Engineer: The target is the HEPN AbiU2-like domain-containing protein, from Bacteria.
Target sequence: MTTLAQQLEKADRLATVTQGVGFALWQLQELEGVAAQHFVLLVQAKKGMGLAEGNALVEKAQTKTFGATLHQIAKAGLISPEMEKRFTKLLAERNWLVHRSRAESRNVIHNDSAMAALVGRLDAMAVEALALLKYIDAETGSFVRKHGVSMHYVEQVSKQLLEQWYAADAL
Starting binder: SIDEEIEELMELVDSGKATRKQRQLLFLLLSIRGGAEYEEVIEEIYSDNFSEEDFRRRRRRRR

Folding the sequences together gives this model.
């Protein structure tokens, strides 16, 4: 017979798993957004394009399978085959996270080894997502500097976007 | 500055000392800067009518 204390301990384990899932999923979605922006800049941007058109292209790149977008970047020679493989593997992990992780994890909270393995897998996804974001950050920074974009204006827009992120306008 | 915050958080991550919250913050700040870079490339390089006065006007007005 399972005690209340034992039930609460198992609930705590489940909370740890769900927090890890949420954290990994959030980072993957952010990565996809930044990658879509990078794709639009490298492949689709053209003279006469304003932010409204650019943002529509970014949204379109995200609603298609991101794998197809990534493949187009690779075909254009804008990402190495090695980096394409890393992104592709992480997208497969995202699909597992969304579609199969709950079903495969049902017994995890009852087995210390399986629990540790699942938590490790979730953390590895988050670590890889950050590593790939750092890669995109470096590529975009190089692109920005190469094209003579004002770093002062980038700083001011960054402050505005960060202020908007913390502003409770919708709350 | 956001660049200084990013640099500090990068050092923590690279040294293995970053907490999960610090990794999350770094992710957010990199995403913010990436978005700003994207916007400025579009406006400065591809927009037909970028001007310093239009930039200041838009940034002074929150909306």
């Amino acid at each position: 017979m399972t005690t209340l204390a034992q039930q609460l301990e198992k609930a705590d384990r489940l909370a740890t798993v769900t927090q890890g899932v949420g954290f990994a999923l959030w980072q993957l979605q952010e990565l996809e957004g930044v990658a879509a922006q990078h794709f639009v800049l490298l492949v689709q941007a053209k003279k006469g394009m304003g932010l409204a058109e650019g943002n529509a292209l970014v949204e379109k790149a995200q609603t298609k399978t991101f794998g197809a977008t990534l493949h187009q970047i690779a075909k254009a020679g804008l990402i190495s085959p090695e980096m394409e493989k890393r992104f592709t593997k992480l997208l497969a992990e995202r699909n597992w996270l969304v579609h199969r992780s709950r079903a495969e994890s049902r017994n995890v909270i009852h087995n210390d080894s399986a629990m540790a393995a699942l938590v490790g897998r979730l953390d590895a996804m988050a670590v890889e997502a950050l590593a790939l974001l750092k890669y995109i950050d470096a590529e975009t920074g190089s692109f920005v500097r190469k094209h003579g974009v004002s770093m002062h204006y980038v700083e001011q827009v960054s402050k505005q976007l960060l202020e908007q992120w913390y502003a409770a306008d919708a709350l | 500055s956001i660049d200084e915050e990013i640099e500090e958080l990068m050092e923590l991550v690279d040294s293995g000392k970053a907490t999960r919250k610090q990794r999350q913050l770094l992710f957010l700040l990199l995403s913010i800067r990436g978005g700003a870079e994207y916007e400025e490339v579009i406006e400065e390089i591809y927009s037909d009518n970028f001007s310093e006065e239009d930039f200041r006007r838009r940034r002074r007005r929150r909306r």
The structures and the binding effects discussed here all come from computation; none has been measured. Trial 1 is a single substitution, E37Y, on the binder's second helix. What does Glu37 touch before the change, and what follows?

Analyst: Glu37 packs on the target's Thr140, Val144 and Val154, and it sits close to Asp137, which carries the same negative charge. The substitution brings a predicted gain, so the design with Tyr37 becomes the template. Tyr37 keeps those three packing contacts and adds the target's Gly141 and Met151, while the binder's Val41 loses its contact with Val149. A likely reason is that an uncharged aromatic ring suits this largely apolar patch better than a negative charge beside Asp137.

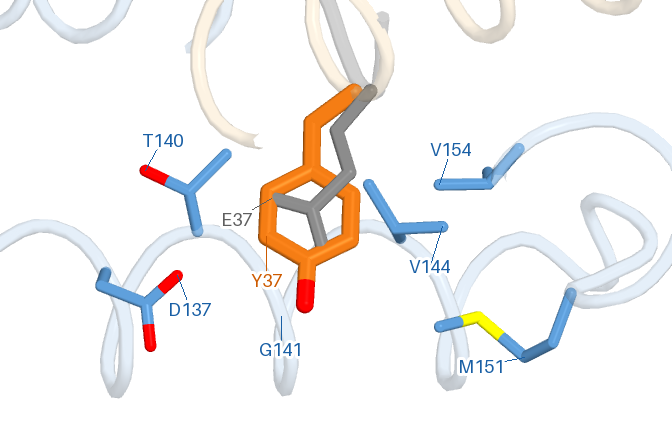
E37Y in close-up, with the old side chain in gray, the new one in orange and the target's Asp137, Thr140, Gly141, Val144, Met151 and Val154 in blue. Throughout, dashed lines are the polar contacts of just the one model drawn; a bond that most other predictions lack is treated as absent in the text.

Engineer: Trial 2 combines three substitutions: D14H on the first helix, and E43R and Y46P on the second. Asp14 forms a salt bridge with the target's Lys134, and Glu43 packs on Leu51. Tyr46 packs on Ala45 and Lys46, and its backbone hydrogen-bonds with the backbone of Gly48 and Met49. How does the trio fare?

Analyst: The modelled interaction gets much weaker, and the template stays as it was. His14 holds no steady contact with the target, Arg43 still packs on Leu51, and Pro46 has only a slight touch on Lys47. Next door, the binder's Ile45 gives up its backbone hydrogen bond to Lys47 and its packing on His147 and Val149, though it picks up Ala45. Proline has no backbone N–H to offer, which may explain part of the damage, but the three changes can't be separated here.

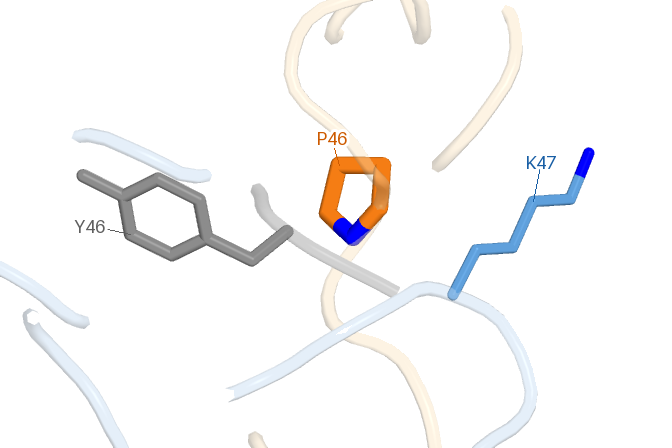
Y46P in close-up, with the old binder laid onto the new pose and the target's Lys47 drawn.

Engineer: Trial 3 is R60D, on the third helix. Arg60 has no steady contact with the target. Does reversing its charge matter?

Analyst: Hardly: the prediction is level with the template, which is kept. Asp60 has no steady contact either. The one recorded shift is away from the substitution, where Ile45's backbone hydrogen bond to the target's Lys47 disappears. The simplest inference is that position 60 lies too far from the target for its charge to count for much.

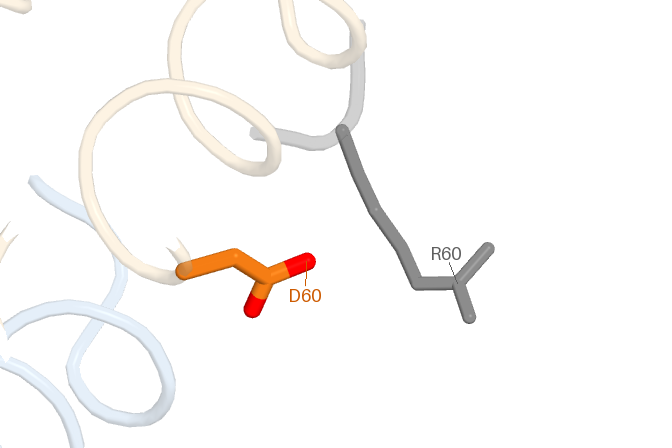
R60D in close-up, with the old binder laid onto the new pose and no target residue close enough to be drawn.

Engineer: Trial 4 brings D3M on the first helix, L25R on the second and R59M on the third. What are the old residues doing?

Analyst: Asp3 has no steady target contact, Leu25 only grazes Tyr166, and Arg59 packs on Tyr153. With all three replaced there is a predicted gain, and this triple variant becomes the new template. Met3 now packs on the target's Val154 and Glu155. Met59 packs on Gln156, Val157 and Gln160, and its backbone hydrogen-bonds to Gln160. Arg25 still makes only marginal contact, with Leu162 and Tyr166. Elsewhere, the binder's Phe55 gains Val157, Arg62 gains Gln164, and Ser47 gains a backbone hydrogen bond to Lys47. The two flexible, apolar methionines probably help, but the trial doesn't show how the gain divides among the three.

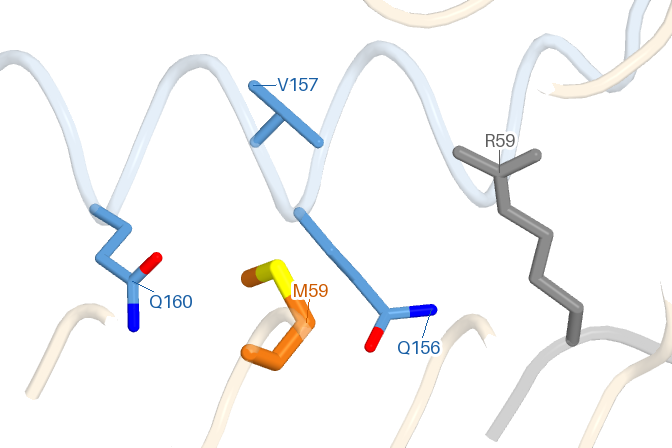
R59M in close-up, with the old binder laid onto the new pose and the target's Gln156, Val157 and Gln160 drawn.

Engineer: Trial 5 is E40M, on the second helix. Glu40 packs on the target's Tyr153, Val154 and Val157. Two of those are valines, so what does an apolar side chain do there?

Analyst: It gives a predicted loss, and the template keeps Glu40. Met40 retains all three contacts and even adds Val149, so its own packing doesn't explain the result. The changes nearby are more telling. The binder's Glu44 loses both its packing on Val149 and its hydrogen bond to the backbone of Ser150, and Ala36 loses Val154. New hydrogen bonds appear from the backbones of Ile2 and Met3 to Glu155, and from Arg25 to Tyr166. Perhaps the larger cost is the disturbance around Glu44.

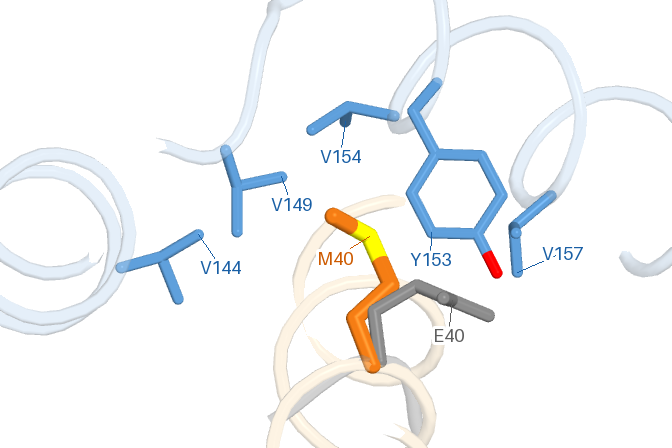
E40M in close-up, with the target's Val144, Val149, Tyr153, Val154 and Val157 drawn.

Engineer: Trial 6 is Q24E, also on the second helix, where Gln24 packs on the target's Phe23. The new side chain is about the same size but negatively charged.

Analyst: The prediction doesn't move, and Gln24 stays in the template. Glu24 packs on Phe23 just as glutamine does, and no other contact changes. Similar size probably preserves the packing, and no charged partner is in contact to reward or punish the new charge.

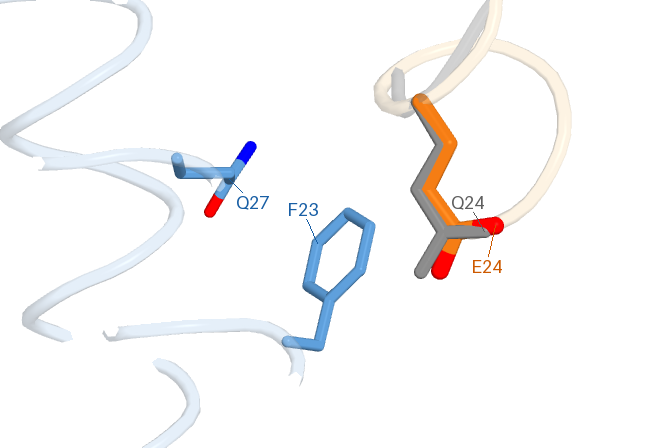
Q24E in close-up, with the target's Phe23 and Gln27 drawn.

Engineer: Trial 7 is I2M, near the start of the first helix. What does Ile2 hold on to?

Analyst: It packs on the target's Ser158, Lys159 and Leu162. Replacing it leaves the modelled interaction about as strong as before, so the template is unchanged. Met2 keeps only Ser158, and the neighbouring Met3 loses Val154. In return, the binder's Leu28 gains Leu162 and Arg25 gains a hydrogen bond to Tyr166. Those gains may offset the losses.

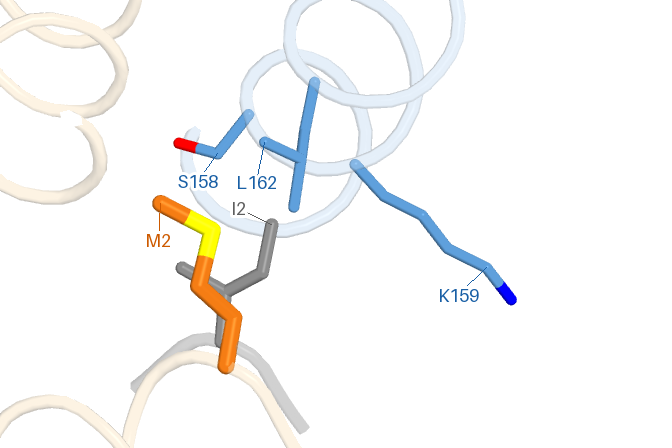
I2M in close-up, with the target's Ser158, Lys159 and Leu162 drawn.

Engineer: Trial 8 is I42M, toward the end of the second helix. Ile42 packs on the target's Leu41, Met49, Gly50 and Leu51. Does a longer apolar side chain change the picture?

Analyst: Not in the prediction, which is a tie, and Ile42 remains. Met42 keeps all four contacts and adds Ala45. The binder's Tyr38 also gains Leu51, and Glu43 gains a hydrogen bond to the backbone of Leu51. One apolar side chain replaces another here, so similar packing is the likely reason for the even result.

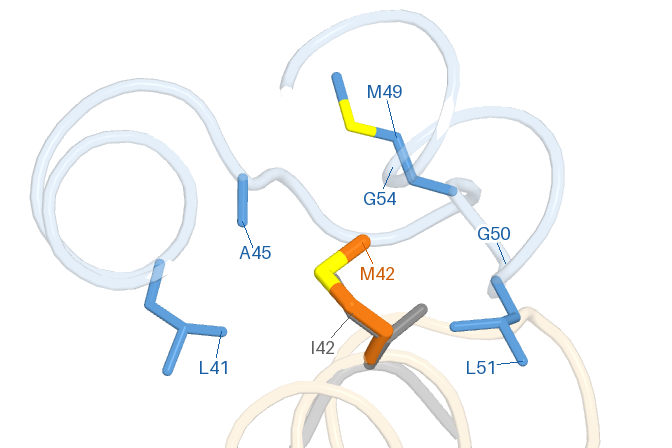
I42M in close-up, with the target's Leu41, Ala45, Met49, Gly50, Leu51 and Gly54 drawn.

Engineer: Trial 9 joins I42M to G34Q and Y46F, all on the second helix. Gly34 barely reaches the target's Gln37, and the contacts of Ile42 and Tyr46 are as already described. What does the combination do?

Analyst: It too leaves the prediction unchanged, and the template carries on. Gln34 packs on the target's Val34 and Thr140 and hydrogen-bonds to Thr140. Met42 gains Ala45 but loses Leu41. Phe46 keeps its packing, adds Phe143, and extends its backbone hydrogen bonding to Gly50. Against that, the binder's Tyr38 loses Leu41 and its hydrogen bond to Asn55, and Ser47 loses its backbone bond with Met49. The new contacts may simply be balanced by the lost ones.

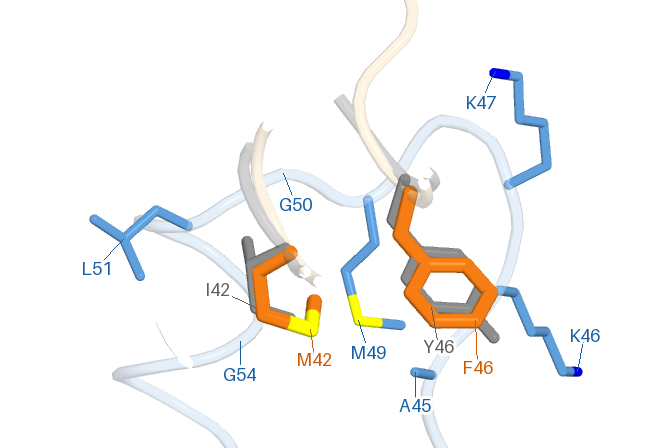
Y46F and I42M in close-up, with the target's Ala45, Lys46, Lys47, Met49, Gly50, Leu51 and Gly54 drawn.

Engineer: Trial 10 takes Y46F alone. Tyr46 packs on the target's Ala45 and Lys46 and makes backbone hydrogen bonds with Gly48 and Met49. Is its hydroxyl needed?

Analyst: Apparently not: the predicted binding holds steady, and the template keeps its tyrosine. Phe46 makes the same packing contacts and the same backbone hydrogen bonds. Only Tyr38's contact with Gly54 is lost. The hydroxyl has no recorded bond to the target, which fits the lack of any effect.

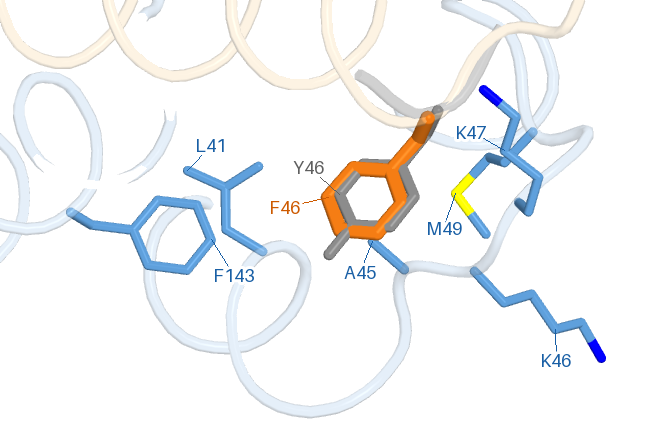
Y46F in close-up, with the target's Leu41, Ala45, Lys46, Lys47, Met49 and Phe143 drawn.

Engineer: Trial 11 is E44L, on the same helix. Glu44 packs on the target's Val149 and Ser150, and its side chain hydrogen-bonds to the backbone of Ser150.

Analyst: Here the modelled interaction gets weaker, so Glu44 stays. Leu44 still packs on Val149 but loses Ser150 altogether. Ala36 loses Val154, and Ser47 loses its backbone bonds to Lys47 and Met49. The backbones of Ile2 and Met3 gain hydrogen bonds to Glu155, and Arg25 gains one to Tyr166, without rescuing the prediction. Leucine's side chain can't hydrogen-bond, and that is the likeliest source of the loss.

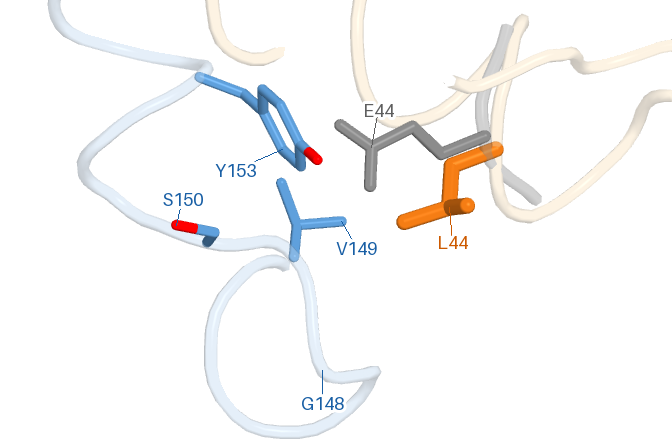
E44L in close-up, with the target's Gly148, Val149, Ser150 and Tyr153 drawn.

Engineer: Trial 12 changes three second-helix positions: R25S, I32L and E44A. Arg25 only brushes Leu162 and Tyr166, Ile32 packs on Ser158, Leu161 and Leu162, and Glu44 is as before. What happens?

Analyst: There is a predicted loss, and none of the three is carried forward. Ser25 and Ala44 have no steady contact with the target, and Leu32 keeps Leu161 and Leu162 but not Ser158. The binder's Met59 also loses its backbone hydrogen bond to Gln160. Alanine is small and can't replace glutamate's hydrogen bond, so position 44 may well contribute, but the other two changes can't be cleared.

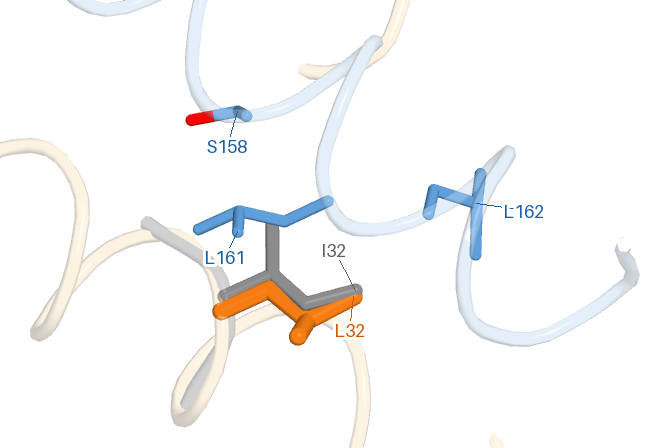
I32L in close-up, with the target's Ser158, Leu161 and Leu162 drawn.

Engineer: Trial 13 is Y38F. Tyr38 packs on the target's Gln37, Leu41, Gly54 and Val58, and it hydrogen-bonds to Asn55 and to the backbone of Gly54 and Asn55. This time the hydroxyl has partners.

Analyst: Even so, the prediction stays level, and Tyr38 is retained. Phe38 loses all of those hydrogen bonds but keeps the four packing contacts and adds Val40 and Leu51. The extra apolar packing may make up for the lost polar contacts.

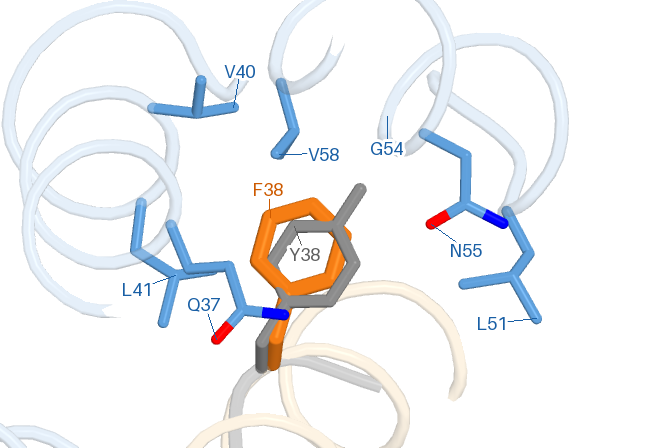
Y38F in close-up, with the target's Gln37, Val40, Leu41, Leu51, Gly54, Asn55 and Val58 drawn.

Engineer: Trial 14 tests G34Q by itself. Gly34 has almost no contact, just a light one with the target's Gln37.

Analyst: The result is neutral, and glycine stays. Gln34 again packs on the target's Val34 and Thr140 and hydrogen-bonds to Thr140. Glu43 gains a hydrogen bond to the backbone of Leu51, while Tyr38 loses Gly54. On contacts alone one might expect an improvement, and they don't explain why none is predicted.

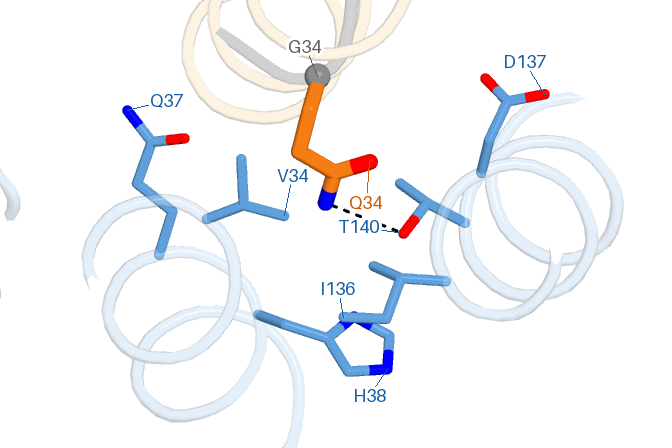
G34Q in close-up, with the target's Val34, Gln37, His38, Ile136, Asp137 and Thr140 drawn.

Engineer: Trial 15 groups L26M and E40Y on the second helix with F50R in the loop after it. Leu26 packs on the target's Leu130, Glu40 on Tyr153, Val154 and Val157, and Phe50 on Tyr153.

Analyst: Together they give a predicted loss, so the template is unchanged. Met26 swaps Leu130 for Lys134, Tyr40 keeps Tyr153 and gains Val149 but drops both other valines, and Arg50 has no steady contact. Glu44 again loses Val149 and its bond to the backbone of Ser150, as it does with E40M. Trading aromatic Phe50 for a charged arginine may also cost packing on Tyr153, but the shares can't be told apart.

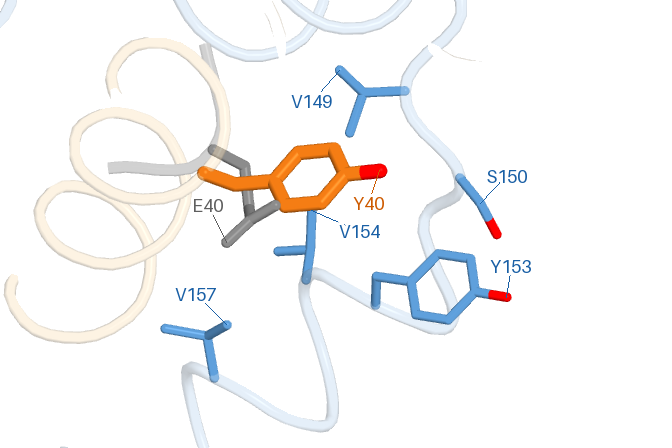
E40Y in close-up, with the target's Val149, Ser150, Tyr153, Val154 and Val157 drawn.

Engineer: Trial 16 has E39L and Y46M on the second helix, plus M59S on the third. Glu39 packs on the target's Leu51, Tyr46 has the contacts already given, and Met59 packs on Gln156, Val157 and Gln160, with a backbone hydrogen bond to Gln160.

Analyst: The modelled interaction gets weaker, and all three old residues stay. Leu39 keeps Leu51 and adds Leu161, and Met46 keeps its contacts and adds packing on Met49. Ser59, though, has no steady contact with the target. Nearby, Glu44 loses Val149 and Glu43 loses Leu51. Serine is small and polar, so the lost packing at position 59 is a plausible cause, though not an isolated one.

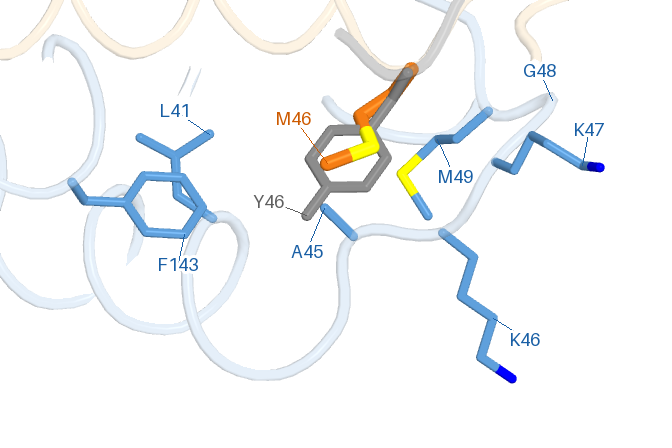
Y46M in close-up, with the target's Leu41, Ala45, Lys46, Lys47, Gly48, Met49 and Phe143 drawn.

Engineer: Trial 17 is Q24F, F27M and A36V, all on the second helix. Gln24 packs on the target's Phe23; Phe27 on Gln27, Glu30, Ala129, Leu130 and Leu133; and Ala36 on Val154, Val157 and Ser158.

Analyst: This trio brings a large predicted loss, and the template is kept. Phe24 adds Trp26, Met27 loses Ala129, and Val36 loses Ser158. Ile2 loses Leu162, while Met3 and Glu40 both lose Val154. Losing the aromatic ring at position 27 may hurt, but the direct contacts change too little to explain a drop of this size, and no single substitution can be blamed.

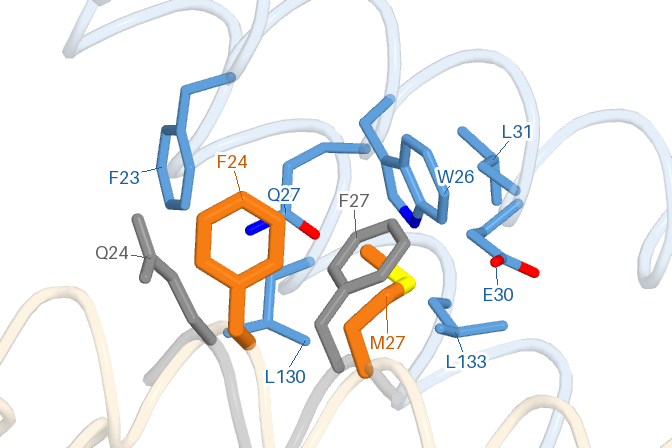
F27M and Q24F in close-up, with the target's Phe23, Trp26, Gln27, Glu30, Leu31, Leu130 and Leu133 drawn.

Engineer: Trial 18 is L29M, again on the second helix, where Leu29 packs on the target's Leu162.

Analyst: The prediction is about the same, so leucine remains. Met29 makes only a faint contact with Leu162, while the binder's Ser31 gains a hydrogen bond to Glu30. Since leucine and methionine are both apolar, and only one contact is at stake, a small effect is unsurprising.

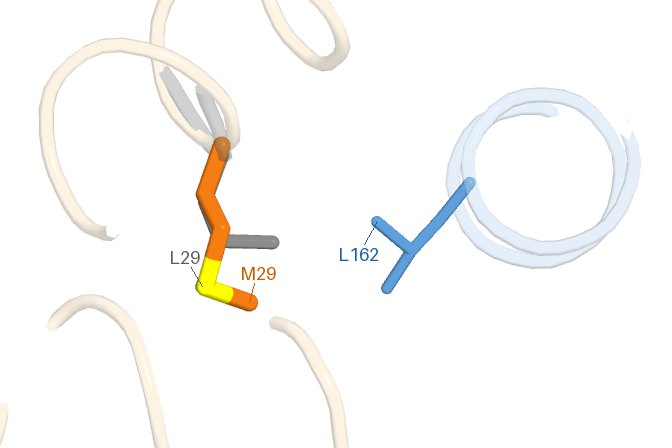
L29M in close-up, with the target's Leu162 drawn.

Engineer: Which design stands as the overall best?

Analyst: The one from trial 4, which carries E37Y, D3M, L25R and R59M. Its predicted binding is far better than the starting design's, and its modelled interface is confident.
Final binder: SIMEEIEELMELVDSGKATRKQRQRLFLLLSIRGGAYYEEVIEEIYSDNFSEEDFRRRMRRRR

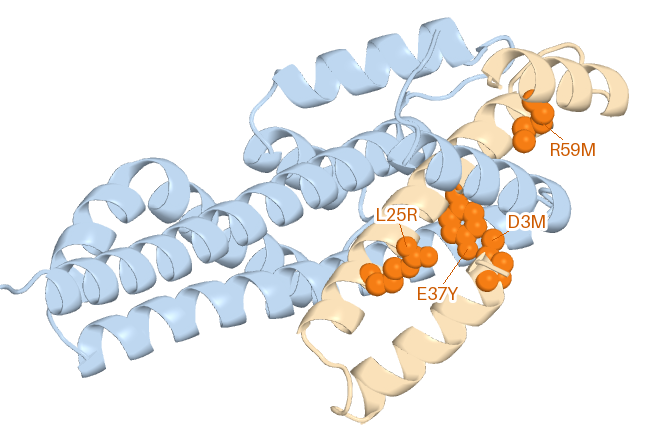
The whole final complex, with the target in pale blue, the binder in pale orange and the side chains that differ from the start as orange spheres.

Engineer: So what does this target want from a binder?

Analyst: The predictions favor a second helix that carries most of the interface, with the other two helices adding contacts at its edges. Position 37 has the clearest preference: an uncharged aromatic rather than a negative charge near the target's Asp137. Position 44 favors glutamate, which can reach the backbone of Ser150; leucine alone is worse, and alanine is worse in company. Position 40 also favors glutamate, since methionine alone weakens the prediction and tyrosine does so within a group.

On the outer helices, methionine at positions 3 and 59 looks favorable, though only as part of a group, and serine at 59 appears in a losing one. Phe27 and Asp14 are sensible to keep, because their replacements occur only in groups that fare far worse. Arg23 and Arg33, which pair with the target's Asp123 and Asp137, are never varied, so their value is untested.

Several positions are tolerant: 2, 29 and 42 accept methionine, 38 and 46 accept phenylalanine, 24 accepts glutamate, 34 accepts glutamine, and 60 accepts a reversed charge. What to avoid is proline at 46, where the backbone bonds to the target, and apolar swaps at 40 or 44 made just because valines are close by. Added contacts aren't a reliable guide either: the backbone bonds from Ile2 and Met3 to Glu155 appear in several variants that are predicted to bind less well.